The target is a TfoX N-terminal domain-containing protein from Betaproteobacteria.

Target sequence: MDAFIELCVELLQPLGPVRPRRMFGGHGIYVDGLFMALVISNQLYLKTDDVSRERFVAAGCEPFSYGTKNGERQVMSYYQPPEETLESPALMLPWARLALEAALRAANAKAAKPVARKKSAAQKPAGKKTTARRG

Starting nanobody, numbered sequentially: EVQLVESGGGVVQPGGSLRLSCAASGFSLSNALIYWYRQAAGIERELIASIISINDIKYVDSVKGRFTISRDNSENTMYLQMNSLRAEDTGLYYCAAFDLSGADPESYWGQGTLVTVSS

Predicted complex (target, then binder):
């Protein structure tokens, strides 16, 4: 396991069981079974939503973003925590809690929707299959 | 129903160019990481290009400077511009997306489009 991933796991431990999973170009991080963070290019991004995003913006946190064909910047709802939070779990905790709450809101919203047909979760199709099945 | 559908493959001479398209339906690419893979006969599928973030666009060494990945969110489509094609670029090309918008991330794959580079 990458040393940075190990650090992120340690920082998030106070919230509950932490499980990193490989994905395209990095790792996804589940805490207590909830997908709440990304690690891409050795940077941690915490899940945000309409409830929590303003806290990250007000603190000057950088969003996960990419460029489109026309040179525009597009932002996803995942933000780096303040830089100092990488120093200890105590500094990380209030930010990580916001991410876990956003993940819980997303899970609750999904459970409230009618489902006409079951779908299997698809797993990332890495070049090497070390995880169990698809999903 | 979620789908990724590639198009634009075909037969081209060495040195030529092709533009592959991959149209998404059933989800928004704006909330997804995007990738192109290729598979030559008898070889495992390999990642060749990805847009991970604004500062993280990656290419395998064999295609750097020749291939360009891009996306157009208004068309819900990703692209692979392939220039200066070589015989070794022959293979099936797949688009892939890792959708981050929901409670659980989802991986989606296209069915592949064939590119043949031959003189």
């Amino acid at each position: 396991m990458d040393a940075f991933i190990e650090l992120c796991v340690e920082l998030l431990q106070p919230l509950g069981p932490v499980r990193p999973r490989r994905m395209f170009g990095g790792h996804g991080i589940y805490v207590d079974g909830l997908f709440m963070a990304l690690v891409i290019s050795n940077q941690l991004y915490l899940k945000t939503d309409d409830v929590s995003r303003e806290r990250f913006v007000a603190a000057g946190c950088e969003p996960f973003s990419y460029g489109t064909k026309n040179g525009e910047r597009q932002v996803m709802s995942y933000y780096q925590p303040p830089e100092e939070t990488l120093e200890s779990p105590a500094l990380m905790l209030p930010w990580a809690r916001l991410a876990l709450e956003a993940a819980l809101r997303a899970a609750n919203a999904k459970a409230a929707k009618p489902v006409a047909r079951k779908k299997s979760a698809a797993q990332k199709p890495a070049g090497k299959k070390t995880t169990a099945r698809r999903g | 129903e979620v789908q990724l559908v590639e198009s634009g493959g075909g037969v081209v001479q060495p040195g030529g160019s092709l533009r592959l398209s991959c149209a998404a339906s059933g989800f928004s690419l704006s909330n997804a990481l995007i990738y192109w893979y290729r598979q030559a006969a008898g070889i495992e599928r390999e990642l060749i290009a990805s847009i991970i973030s604004i500062n993280d666009i990656k290419y395998v060494d064999s295609v750097k400077g020749r291939f360009t990945i891009s996306r157009d969110n208004s068309e819900n489509t990703m692209y692979l511009q392939m220039n200066s094609l070589r015989a070794e670029d022959t293979g099936l090309y797949y688009c892939a997306a890792f959708d981050l918008s929901g409670a659980d991330p989802e991986s989606y794959w296209g069915q592949g489009t064939l590119v043949t580079v031959s003189s």

All structures and effects on binding here are a model's predictions, not measurements.

Problem. Should we expect the binder edit S30K, in CDR1, to boost binding?

Solution. No, expect little change. Serine and lysine both hydrogen-bond to target Y66 through their backbone. Lysine also rests against target Q74, to no evident benefit, so the baseline keeps S30.

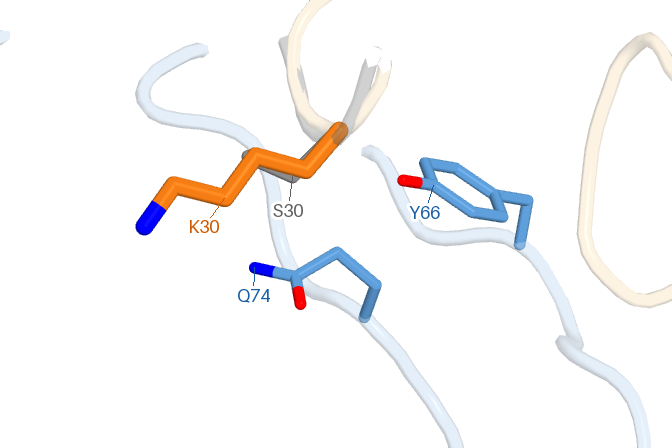
S30K beside target Y66 and Q74, with the old side chain gray, the new one orange and target residues blue. Each close-up shows one of several predicted models, with close polar atoms joined by dashes; the discussion ignores those that don't recur across predictions.

Problem. Is P105M, in CDR3, favourable or unfavourable for binding?

Solution. Favourable, as modelled. Proline touches only target F35, while methionine also reaches target R21 and M23 and makes a backbone hydrogen bond to target Y30. This broader fit plausibly outweighs losses nearby, including the salt bridge from binder D104 to target K110. The variant becomes the baseline.

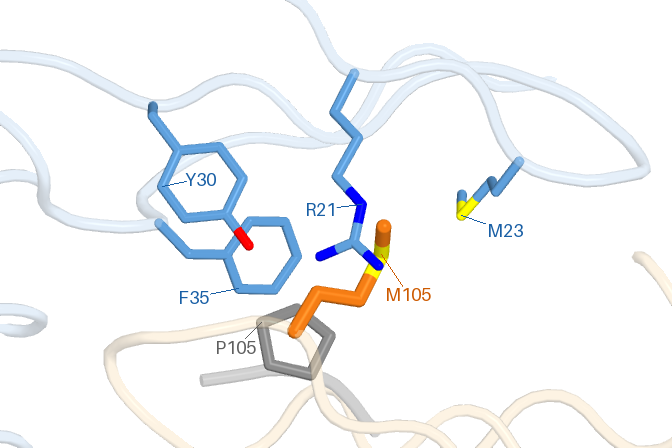
P105M with target R21, M23, Y30 and F35.

Problem. How does N55S, in CDR2, compare with the baseline?

Solution. It probably matches it. Neither asparagine nor serine keeps a consistent contact with the target, which may explain the indifference. N55 stays.

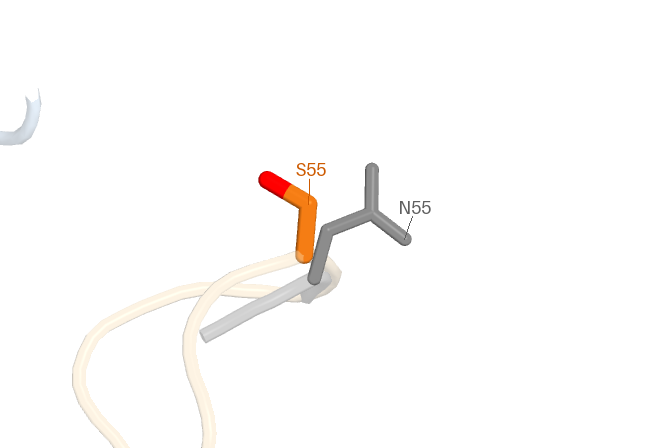
N55S, with no target residue near enough to draw.

Problem. Does F98L, in CDR3, weaken or strengthen the binder's grip?

Solution. It strengthens the predicted grip. Leucine lies against target M23, as phenylalanine does. Binder A103 gains contact with target A106, and binder M105 packs against target Y30, though some other contacts lapse. The smaller side chain may let the loop settle better. L98 joins M105 in the baseline.

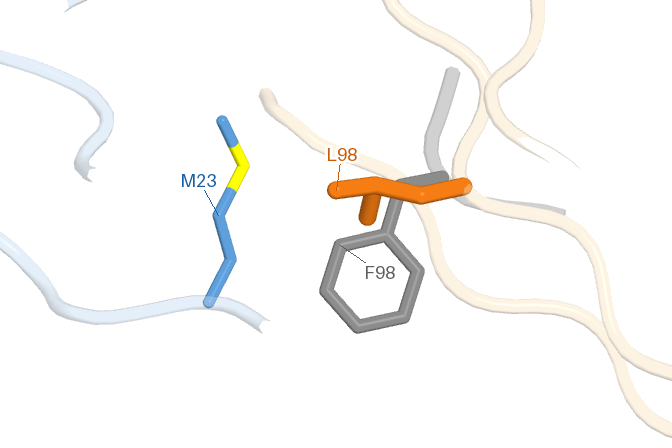
F98L beside target M23.

Problem. Should we expect G102D, in CDR3, to boost binding?

Solution. No, expect a steep decline. Glycine's backbone hydrogen-bonds to target K47, but the aspartate variant cannot be placed reliably, so its contacts are unknown. The loop may need glycine's small size or backbone freedom. G102 stays.

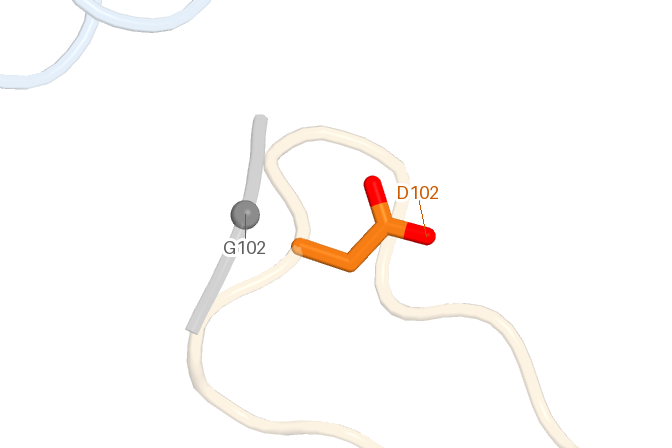
G102D laid onto the earlier design's pose, with no target residue near enough to draw.

Problem. Is N31L, in CDR1, favourable or unfavourable?

Solution. Unfavourable, by prediction. Like asparagine, leucine only grazes target Y66 and M76, while binder I54 and L100 lose their packing against target R73 and Y78, respectively. Leucine seems to give up polarity without finding a hydrophobic seat. The edit is dropped.

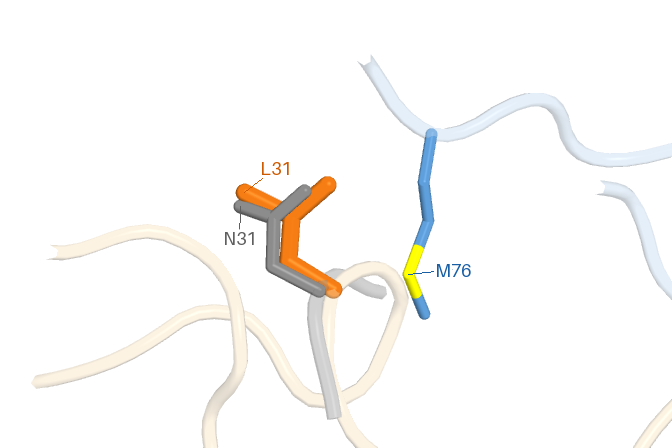
N31L beside target M76.

Problem. How does S30A measure up against the baseline?

Solution. It probably performs about equally. The backbone hydrogen bond to target Y66 survives without serine's hydroxyl. Together with S30K, this suggests that the side chain matters little here. S30 stays.

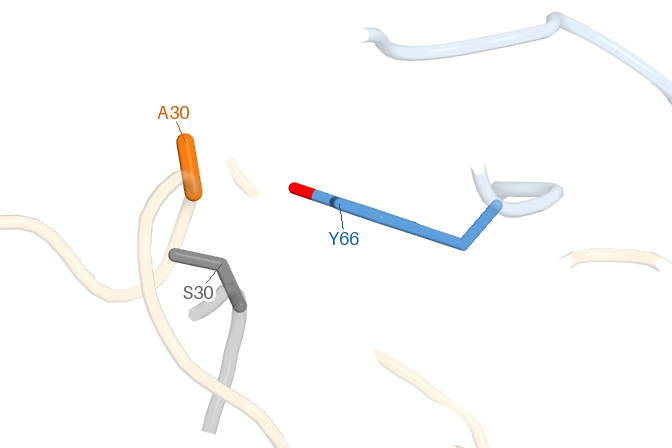
S30A beside target Y66.

Problem. Does the reversion M105P loosen or tighten the grip?

Solution. It loosens the modelled grip. Methionine now covers target G28, Y30 and F35, of which proline retains only F35, and the binder shifts. The salt bridge from binder D104 to target K110 returns but apparently cannot compensate. M105 stays.

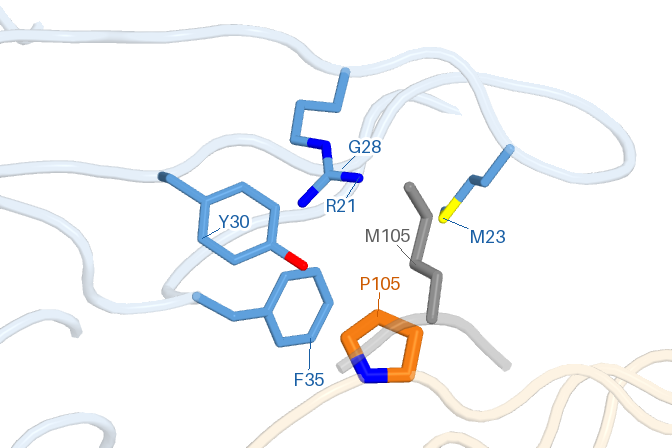
M105P with target R21, M23, G28, Y30 and F35.

Problem. Is N31I likely to boost binding?

Solution. No, expect a decline. Asparagine's glancing contacts with target Y66 and M76 give way to equally faint ones with target S65, V75 and S77. A second hydrophobic side chain thus seems to find nowhere to bury itself. The baseline stands.

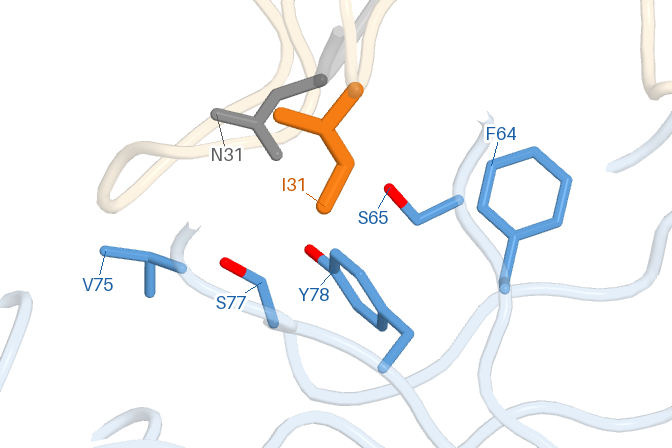
N31I with target F64, S65, V75, S77 and Y78, the old binder laid onto the new pose.

Problem. Is I54P, in CDR2, favourable or unfavourable?

Solution. It is predicted to be unfavourable. Isoleucine forms a backbone-to-backbone hydrogen bond with target S65 and leans on target Y66 and R73. Proline merely packs against S65, and the binder moves. Proline has no backbone NH and restricts the chain, either of which could cost that bond. I54 stays.

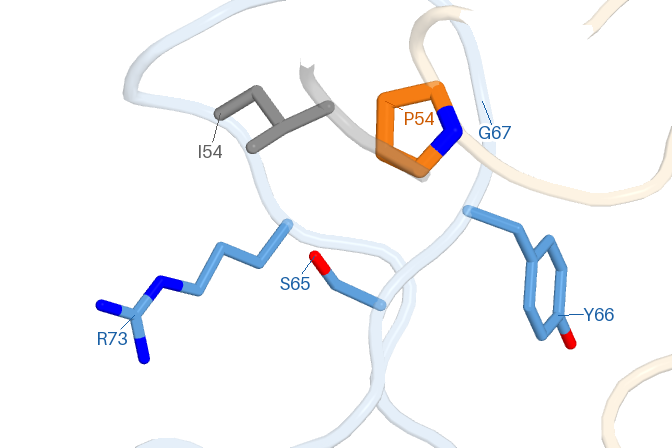
I54P with target S65, Y66, G67 and R73.

Problem. How does M105Y compare with the baseline?

Solution. It probably falls far short. Tyrosine keeps target Y30 and F35 but trades target G28 for M23. The binder shifts, and its L33 and L47 lose contact with target M23 and F24, respectively. A rigid ring may not fit where flexible methionine does. The edit is dropped.

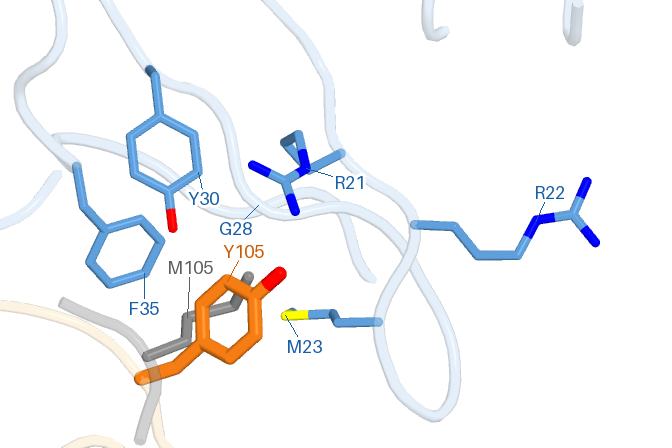
M105Y with target R21, R22, M23, G28, Y30 and F35.

Problem. Does M105D weaken or strengthen the grip?

Solution. It greatly weakens the predicted grip. Aspartate touches target M23, Y30 and F35 and hydrogen-bonds to Y30, but loses target G28. The pose changes, and binder D104 loses its own bond to target Y30. A short, charged side chain probably suits this largely nonpolar patch poorly. M105 stays.

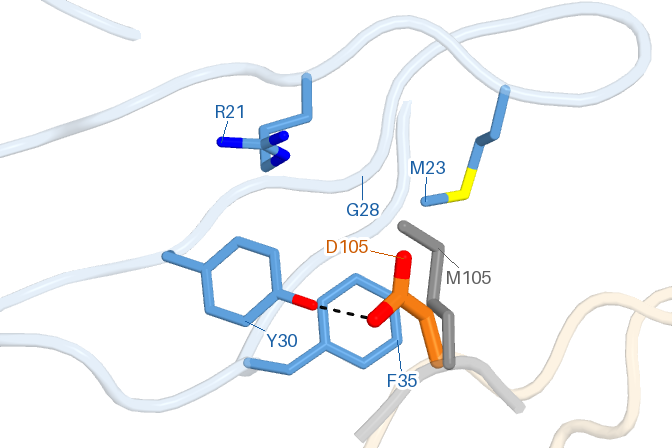
M105D with target R21, M23, G28, Y30 and F35.

Problem. Should we expect a boost from D56N, in CDR2?

Solution. No, expect essentially no change. Asparagine preserves aspartate's hydrogen bond to target S41, suggesting that the negative charge is dispensable. The baseline keeps D56.

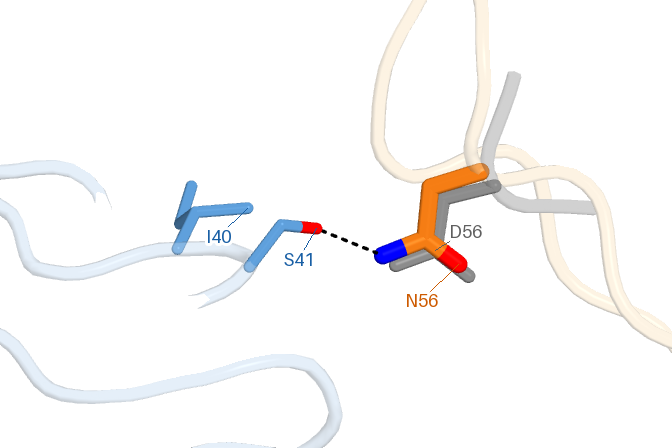
D56N beside target I40 and S41.

Problem. Is S101R, in CDR3, favourable or unfavourable?

Solution. Neither; the prediction looks neutral. Serine only brushes target K47, whereas arginine hydrogen-bonds to it through the backbone. Binder L100 and A103 also gain contacts with target F35. The contacts do not explain why no benefit follows. S101 stays.

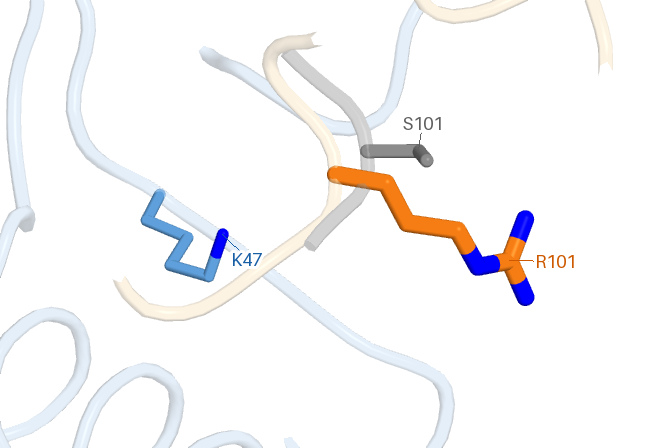
S101R beside target K47.

Problem. How does I54N fare against the baseline?

Solution. It probably underperforms. Asparagine keeps the backbone bond to target S65 and the contacts with target Y66 and R73, and even adds packing on S65. Lost contacts therefore cannot explain the result; isoleucine's branched, nonpolar surface may simply suit the site better. I54 stays.

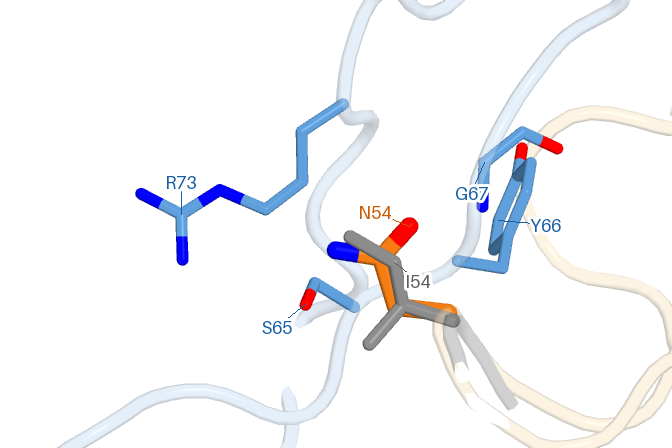
I54N with target S65, Y66, G67 and R73.

Problem. Does N31E weaken or strengthen the grip?

Solution. It strengthens the computed grip. Where asparagine skims the surface, glutamate packs against target M76 and S77 and hydrogen-bonds to the S77 backbone. Its reach and polar tip plausibly supply what leucine and isoleucine cannot. Binder S101 and A103 also gain backbone bonds to target K47 and F35, respectively. E31 enters the baseline.

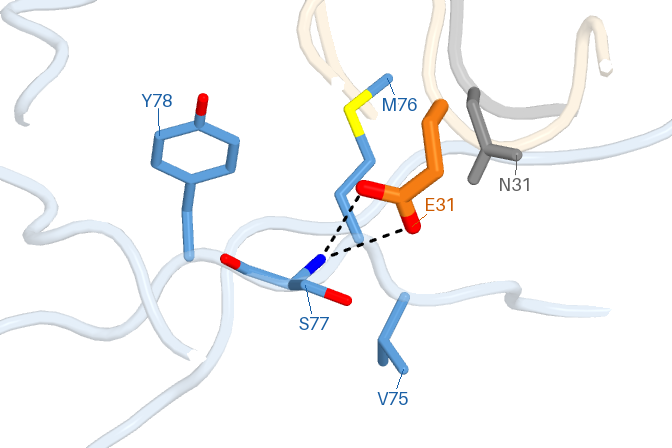
N31E with target V75, M76, S77 and Y78.

Problem. Should we expect G102S to boost binding?

Solution. No, expect a large decline. Serine retains the backbone bond to target K47, but the binder shifts, and its E31 loses both the packing on target M76 and the bond to target S77. As with aspartate, adding a side chain appears to disturb the loop's fit. G102 stays.

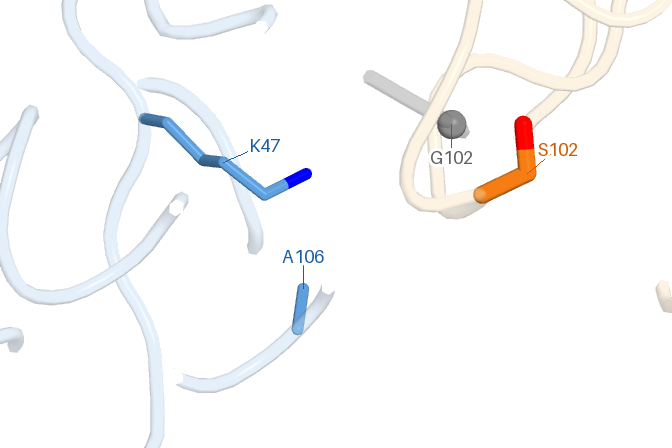
G102S beside target K47 and A106.

The best design carries N31E, F98L and P105M. It is predicted to bind far better than the starting nanobody, with a confidently modelled interface.

Final sequence: EVQLVESGGGVVQPGGSLRLSCAASGFSLSEALIYWYRQAAGIERELIASIISINDIKYVDSVKGRFTISRDNSENTMYLQMNSLRAEDTGLYYCAALDLSGADMESYWGQGTLVTVSS

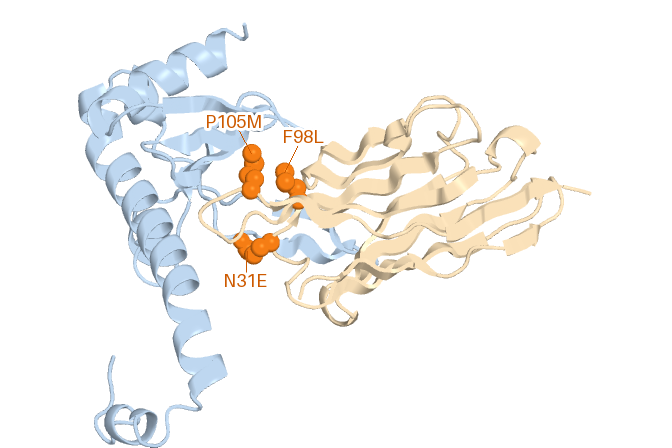
The final complex, with the target pale blue, the binder pale orange and the side chains changed by N31E, F98L and P105M as orange spheres.

The predictions favour a CDR3 fitted closely to the target surface around M23, Y30 and F35. Binder position 105 does best with flexible, nonpolar methionine, position 98 prefers leucine to phenylalanine, and position 102 appears to need glycine. Outside that loop, they favour hydrophobic isoleucine at binder position 54, with its backbone paired to target S65, and glutamate at binder position 31, reaching the backbone of target S77.

The modelled interface also rests on binder L100 against target F35, L38, M76 and Y78, and on binder Y35, Y37 and L47 around target F24, although no edit tests these positions. Binder positions 30, 55, 56 and 101 tolerate the replacements tried without gaining from them.

The predictions argue against replacing binder G102, placing leucine or isoleucine at 31, using proline or asparagine at 54, or putting proline, tyrosine or aspartate at 105. An added contact alone is no assurance of better predicted binding, and every variant here that shifts the binder's pose fares worse.